Researcher: The target is the addiction module toxin RelE, from unclassified Acidobacteriota: MIIITEERLIEYTKQHPDAASSLLRWGALVRAAKWRNVADTRRTFSHADPVGQCTIFNIKGNDYRLITGIDYGLQTVSLKHFLTHSEYNRGGWKKNC

The starting antibody Fv, with heavy (H:) and light (L:) chains each numbered sequentially, is: VH: EVQLVESGGGLVQPGGSLRLSCAASGFTDDTLFVHWVRQAPGKGLEWVASIFPGFGVTYYADSVKGRFTISADTSKNTAYLQMNSLRAEDTAVYYCARESLSDDDDYYEIAYWGQGTLVTVSS VL: DIQMTQSPSSLSASVGDRVTITCRASQSIENELAWYQQKPGKAPKLLIYSASSLQSGVPSRFSGSRSGTDFTLTISSLQPEDFATYYCQQRYIASRTFGQGTKVEIK

The two are predicted to dock like this:
Amino acid sequence: MIIITEERLIEYTKQHPDAASSLLRWGALVRAAKWRNVADTRRTFSHADPVGQCTIFNIKGNDYRLITGIDYGLQTVSLKHFLTHSEYNRGGWKKNC
Amino acid sequence: EVQLVESGGGLVQPGGSLRLSCAASGFTDDTLFVHWVRQAPGKGLEWVASIFPGFGVTYYADSVKGRFTISADTSKNTAYLQMNSLRAEDTAVYYCARESLSDDDDYYEIAYWGQGTLVTVSS
Amino acid sequence: DIQMTQSPSSLSASVGDRVTITCRASQSIENELAWYQQKPGKAPKLLIYSASSLQSGVPSRFSGSRSGTDFTLTISSLQPEDFATYYCQQRYIASRTFGQGTKVEIK
Repeated sequence: MIIITEERLIEYTKQHPDAASSLLRWGALVRAAKWRNVADTRRTFSHADPVGQCTIFNIKGNDYRLITGIDYGLQTVSLKHFLTHSEYNRGGWKKNC
Repeated sequence: EVQLVESGGGLVQPGGSLRLSCAASGFTDDTLFVHWVRQAPGKGLEWVASIFPGFGVTYYADSVKGRFTISADTSKNTAYLQMNSLRAEDTAVYYCARESLSDDDDYYEIAYWGQGTLVTVSS
Repeated sequence: DIQMTQSPSSLSASVGDRVTITCRASQSIENELAWYQQKPGKAPKLLIYSASSLQSGVPSRFSGSRSGTDFTLTISSLQPEDFATYYCQQRYIASRTFGQGTKVEIK
């Protein structure tokens, strides 16, 4: 998969230094992957959660949520939000999905 | 088995430069950090630098920032430490170390260490 | 960077003794702390990860605990092979800083 907002990934590692290892590992696994559908995505990340046009990943256990858009046809992943557990539960991210 | 082999150590004068290499073989996971850790004679362990090879994200100890550069060549499964403006206090055994995931996949630790390469900075 | 302050710098003990080594982080690191053992002329060996989880193949006489930013390595009954230097390391951020070390010597 191609991460079309890679600069955001790096920015997220700076905003949350404790998540840096988990975020960078997530990014590397995404680059190596060739997902055709959500079932393939869940083979790489078993807790990946499709919500509308978004796919949500757990980062650093349950501490963070990474909100993404996946285009399986174009083989692209865009990063929309990187949220703490509490920010995620407030639900504001859903309006962009 | 995973093996890490450091090379490039030796004797150098103050102000000189060296380039250390860390070649990995066997099982490797390029989705985890590579570290350089040094130990001066009779002293403790000091973290020096880290790189995440996939994205080229680097971190440095304050004691080496601006003088040392960590890099990686993922096609060769090799990490490098370029050491410039060397000082006597840089004299140490330099270890290359790689992370592995724990059994629960949410934790990572430095589980693989090379045998080290000696750098001596002396007039 | 996160500073790791380890104490004592050295201790003397006899076989069978209970040994306690402490490490204090300069800020919260949650449970993101590892303990290493190093013998002369050897690379370090991982003992404990995630503050209290025992690495595979490490004897059960080793244990780790956390209280806030204070971490403890305990050897319940010291064995001859346990005379070594012990280091803590934070893994909370990518700058994997170490404590100064604790040398455990034969009394």

Modeller: Every structure and binding effect here is predicted, not measured.

Researcher: Is the H:F55H mutant predicted to bind worse than the baseline, our starting design?

Modeller: Yes, far worse. H:F55, in CDR-H2, lies against the target's helical residues E6, L9, L24, G27, A28 and R31. Histidine gives no reliable docking arrangement, so its contacts are unknown. Its smaller, more polar ring probably suits this largely nonpolar patch poorly.

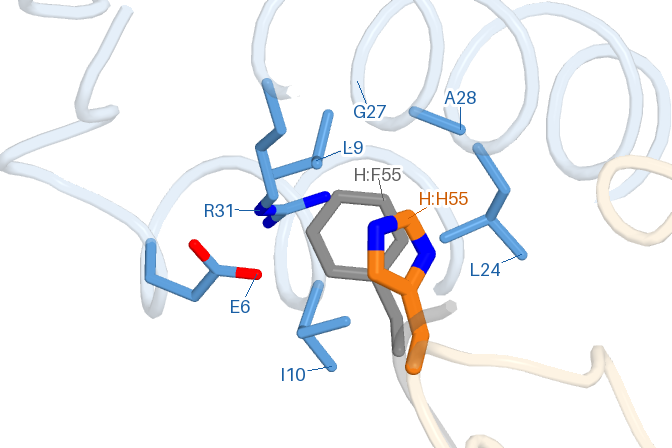
H:F55H beside target E6, L9, I10, L24, G27, A28 and R31, with the old side chain gray, the new one orange and the target blue. Dashes in these pictures mark polar contacts in a single prediction; the text follows the consensus of the predictions, so the two can differ.

Researcher: What is the predicted verdict on H:F55W: tighter, looser or the same?

Modeller: Much looser. Tryptophan keeps most of phenylalanine's contacts, reaches target I3 and hydrogen-bonds to the backbone of L24, but loses A28. Elsewhere, H:D29 loses its salt bridge to target R25, H:F33 leaves S21 and H:F52 leaves A28. The larger ring seems to fit only by displacing the rest of the interface.

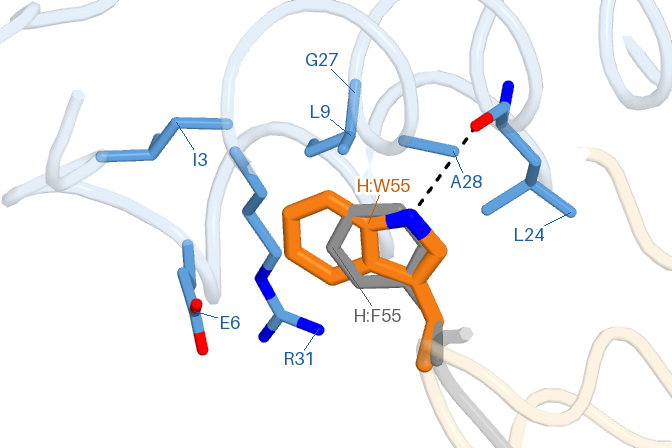
H:F55W with target I3, E6, L9, L24, G27, A28 and R31.

Researcher: Is H:F52V expected to bind less or more avidly than the baseline?

Modeller: Less avidly. H:F52, also in CDR-H2, spans target L24, R25 and A28, whereas valine reaches only L24. H:F33 also loses target S21, H:V57 loses L24, and L:E32 loses its salt bridge to K60. The ring probably both covers the helix and helps seat its neighbours.

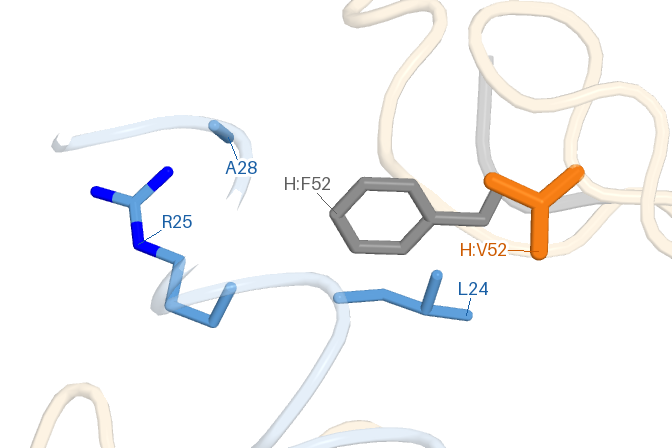
H:F52V with target L24, R25 and A28.

Researcher: Does H:F55L come out worse in the predictions?

Modeller: Yes, by a wide margin, and its placement on the target is too uncertain to read contacts from. Leucine is hydrophobic, so that property alone isn't enough. Taken with histidine and tryptophan, this suggests that the site needs phenylalanine's particular size and flat, nonpolar face.

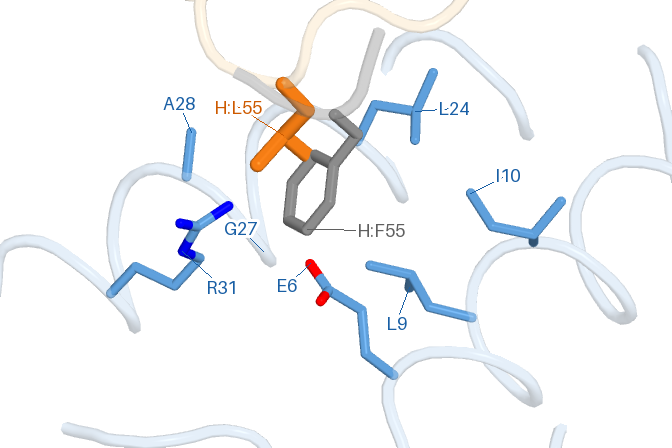
H:F55L with target E6, L9, I10, L24, G27, A28 and R31.

Researcher: And H:D29Y: tighter, looser or the same, as modelled?

Modeller: About the same. In CDR-H1, aspartate forms a salt bridge with target R25. Tyrosine instead rests against A28 and A32 and hydrogen-bonds to the A28 backbone. The hydrogen bond from H:T31 to R25 and the salt bridge from L:E32 to K60 also disappear. Gains and losses apparently cancel, and the baseline keeps aspartate.

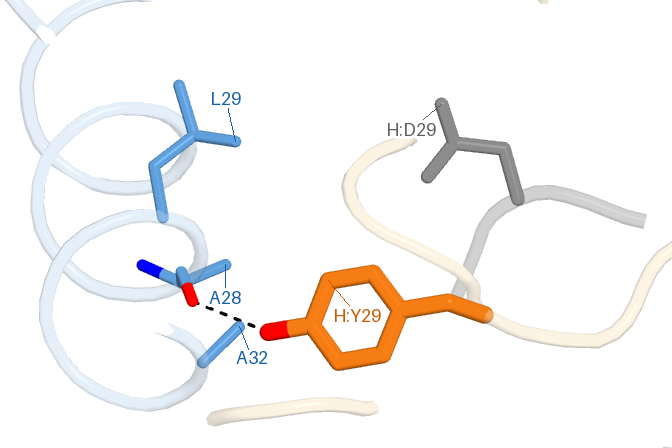
H:D29Y with target A28, L29 and A32, the old binder laid onto the new pose.

Researcher: Would H:V57D bind less or more avidly, by prediction?

Modeller: Far less avidly. H:V57, in CDR-H2, touches target L24, and the aspartate mutant has no dependable pose. A likely reason is that a charge placed against leucine gives up water with nothing to pair with.

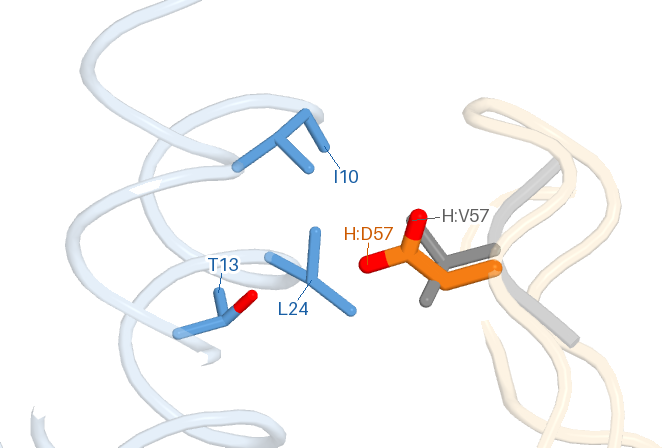
H:V57D with target I10, T13 and L24.

Researcher: Is H:V57I computed to be a worse binder than the baseline?

Modeller: Yes, worse. Isoleucine keeps target L24 and adds I10, while H:Y107 gains contact with K60. However, H:F52 loses A28, L:E30 loses its salt bridge to K60 as it moves away from D63, and L:E32 comes up against the like-charged D18. Even one extra carbon seems to shift the binder, so a new local contact need not be a net gain.

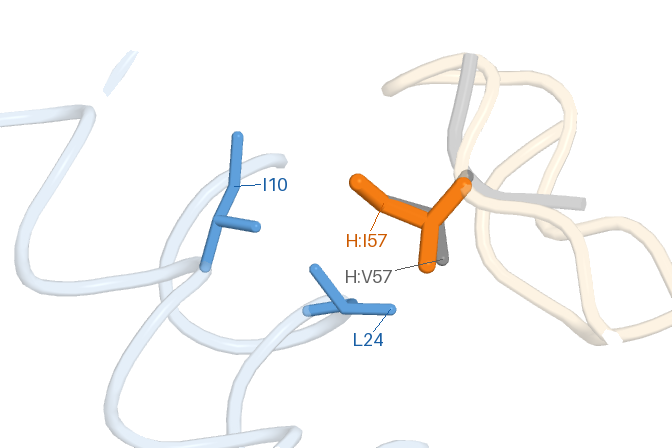
H:V57I with target I10 and L24.

Researcher: What is the computed verdict on H:Y108F?

Modeller: Tighter. Tyrosine at this CDR-H3 position touches only target S21, while phenylalanine lies against S21, S22 and R25. Removing the hydroxyl, which has no hydrogen bond to the target, probably lets the ring settle closer along the helix. This mutant becomes the baseline.

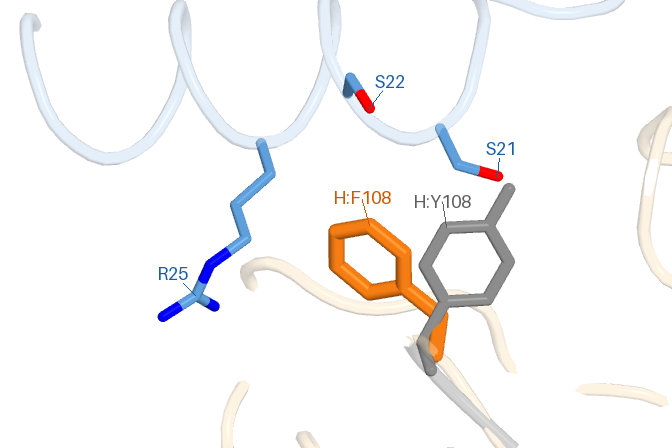
H:Y108F with target S21, S22 and R25.

Researcher: Is L:A94P predicted to bind less or more avidly than that baseline?

Modeller: About equally. This CDR-L3 alanine has no lasting contact with the target. Proline reaches A20, and H:F55 picks up I3, but H:F52 and H:F108 both lose R25, and L:E32 loses its salt bridge to K60. That looks like an even trade, and the swap isn't kept.

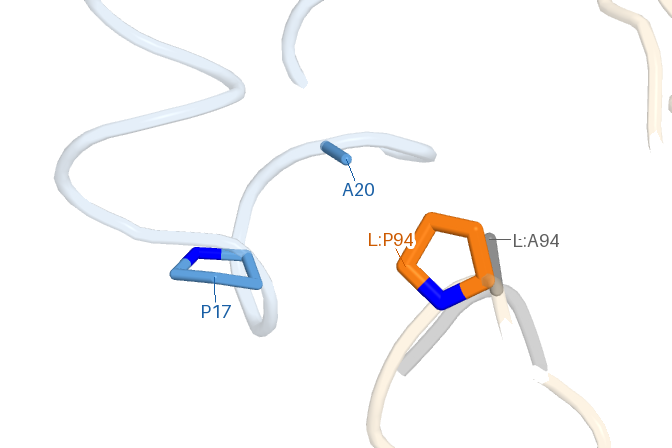
L:A94P with target P17 and A20.

Researcher: Is H:T31A expected to be worse?

Modeller: No, they're comparable. H:T31, in CDR-H1, hydrogen-bonds to target R25 and touches A28. Alanine gives up the hydroxyl and the A28 contact but bonds to R25 through its own backbone, which may compensate. The baseline keeps threonine.

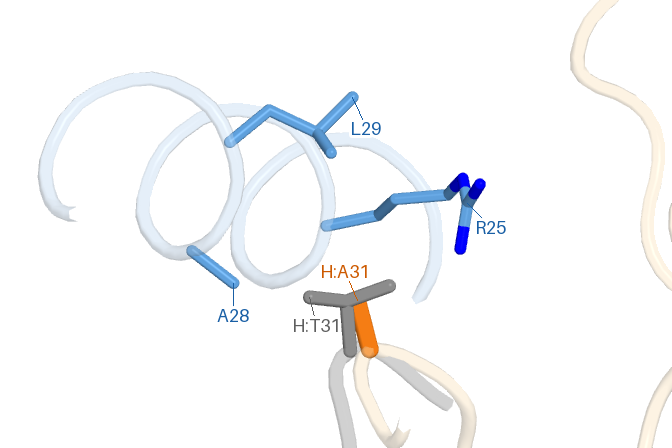
H:T31A with target R25, A28 and L29.

Researcher: Tighter, looser or the same for H:V57Y in the predictions?

Modeller: Much looser. Valine's contact with target L24 gives way to no trustworthy pose at all. With aspartate and isoleucine also faring worse, I infer that this position needs a side chain that is both small and nonpolar.

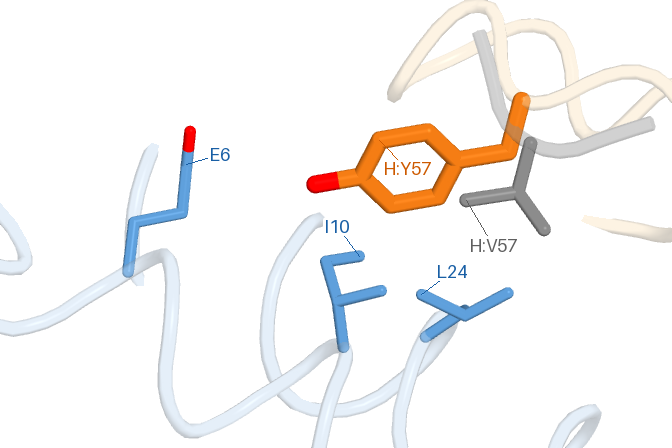
H:V57Y with target E6, I10 and L24.

Researcher: As modelled, does H:T31S bind less or more avidly?

Modeller: About equally. Serine only grazes target R25 and A28, without threonine's hydrogen bond. Elsewhere, H:E99 gains a hydrogen bond to target S21 and H:D106 meets G61, while L:E30 loses its salt bridge to K60 and L:E32 nears the like-charged D18. These changes appear to balance, so the baseline stands.

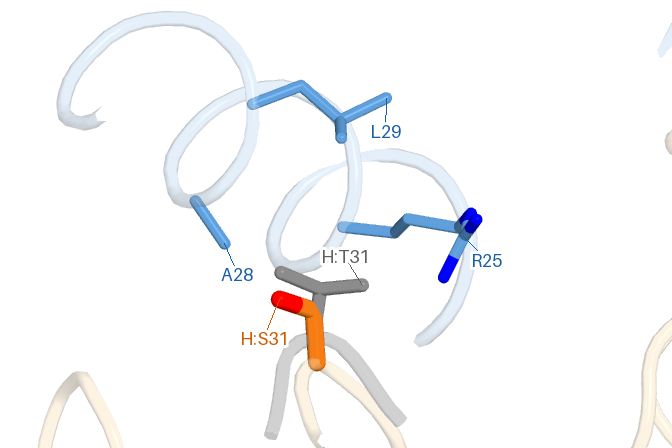
H:T31S with target R25, A28 and L29.

Researcher: Is H:G54V predicted to bind worse than the baseline?

Modeller: No, it's better. This CDR-H2 glycine offers only a backbone hydrogen bond to target R31. Valine preserves the bond and adds a side chain against A28, probably covering nonpolar surface that glycine leaves open. It joins H:Y108F in the baseline.

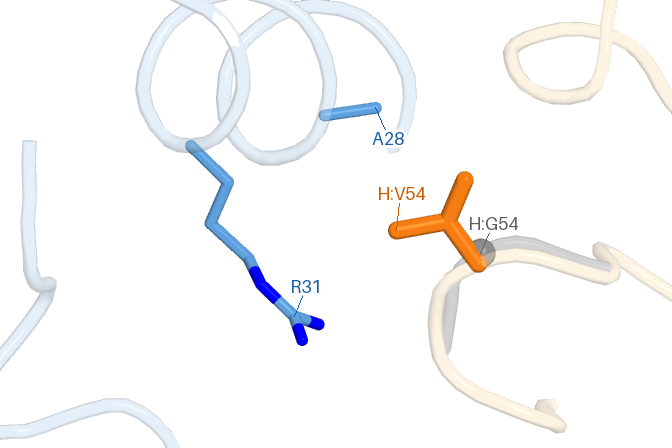
H:G54V with target A28 and R31.

Researcher: With H:V54 in place, what is the predicted verdict on H:T31S?

Modeller: About the same. In this baseline, threonine hydrogen-bonds to target R25 through both backbone and side chain, and touches A28. Serine simply rests against R25. Losing those bonds costs little, which suggests they contribute little overall. The swap isn't kept.

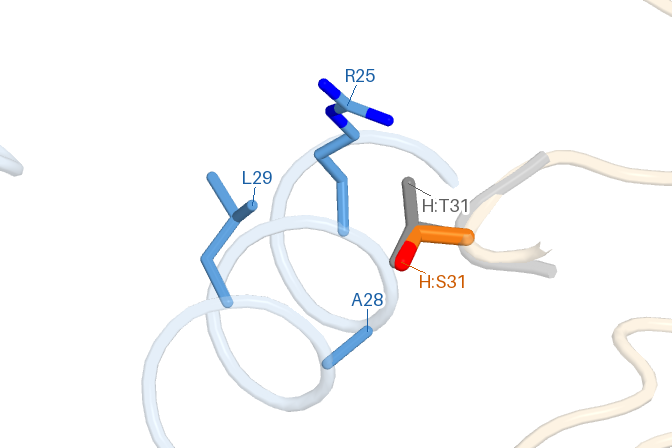
H:T31S in the H:V54 background, with target R25, A28 and L29.

Researcher: On that same baseline, is H:T31A expected to bind less or more avidly?

Modeller: More avidly, so it is kept. Alanine retains the backbone hydrogen bond to target R25 and nestles against that residue, giving up threonine's side-chain bond and A28 contact. This swap is neutral with glycine at H:54, so its benefit appears to depend on the valine. H:V54 may make threonine's touch on A28 redundant, but the contacts don't fully explain the gain.

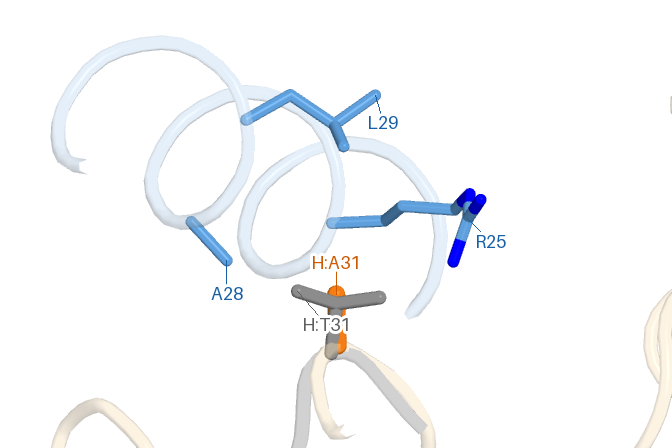
H:T31A in the H:V54 background, with target R25, A28 and L29.

Researcher: Which design is best overall?

Modeller: The one carrying H:Y108F, H:G54V and H:T31A. It is predicted to bind far better than the start, with a confidently modelled interface: VH: EVQLVESGGGLVQPGGSLRLSCAASGFTDDALFVHWVRQAPGKGLEWVASIFPVFGVTYYADSVKGRFTISADTSKNTAYLQMNSLRAEDTAVYYCARESLSDDDDYFEIAYWGQGTLVTVSS VL: DIQMTQSPSSLSASVGDRVTITCRASQSIENELAWYQQKPGKAPKLLIYSASSLQSGVPSRFSGSRSGTDFTLTISSLQPEDFATYYCQQRYIASRTFGQGTKVEIK

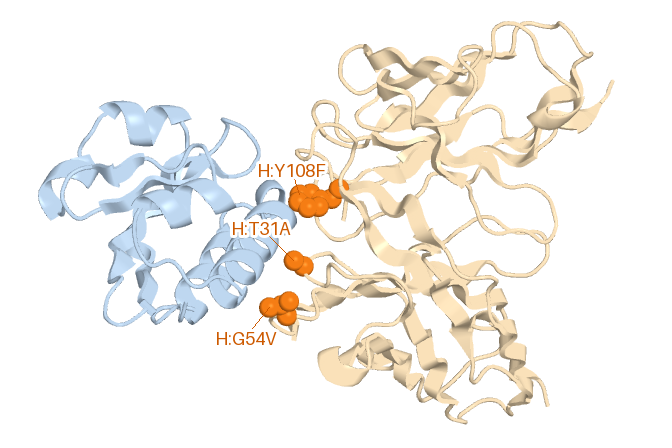
The whole final complex, with the target pale blue, the binder pale orange and the side chains that differ from the start as orange spheres.

Researcher: What does this target want from a binder?

Modeller: The predictions favor close-fitting nonpolar side chains along the target helix from S21 to R31. That means phenylalanine at H:55, against E6, L9, L24, G27, A28 and R31, and at H:52, across L24, R25 and A28. They also favor valine at H:57 against L24, valine at H:54 against A28 and R31, and phenylalanine over tyrosine at H:108, beside S21, S22 and R25. Once H:V54 is present, alanine does best among the residues tried at H:31, with its backbone bonding to R25.

Around that core, the modelled interface retains salt bridges from H:D29 to target R25 and from L:E30 and L:E32 to K60, though H:29 also tolerates tyrosine. The predictions argue against replacing H:F55 with histidine, leucine or tryptophan, shrinking H:F52, or putting charge or extra bulk at H:57. They favor a new contact chiefly when the existing ones survive it.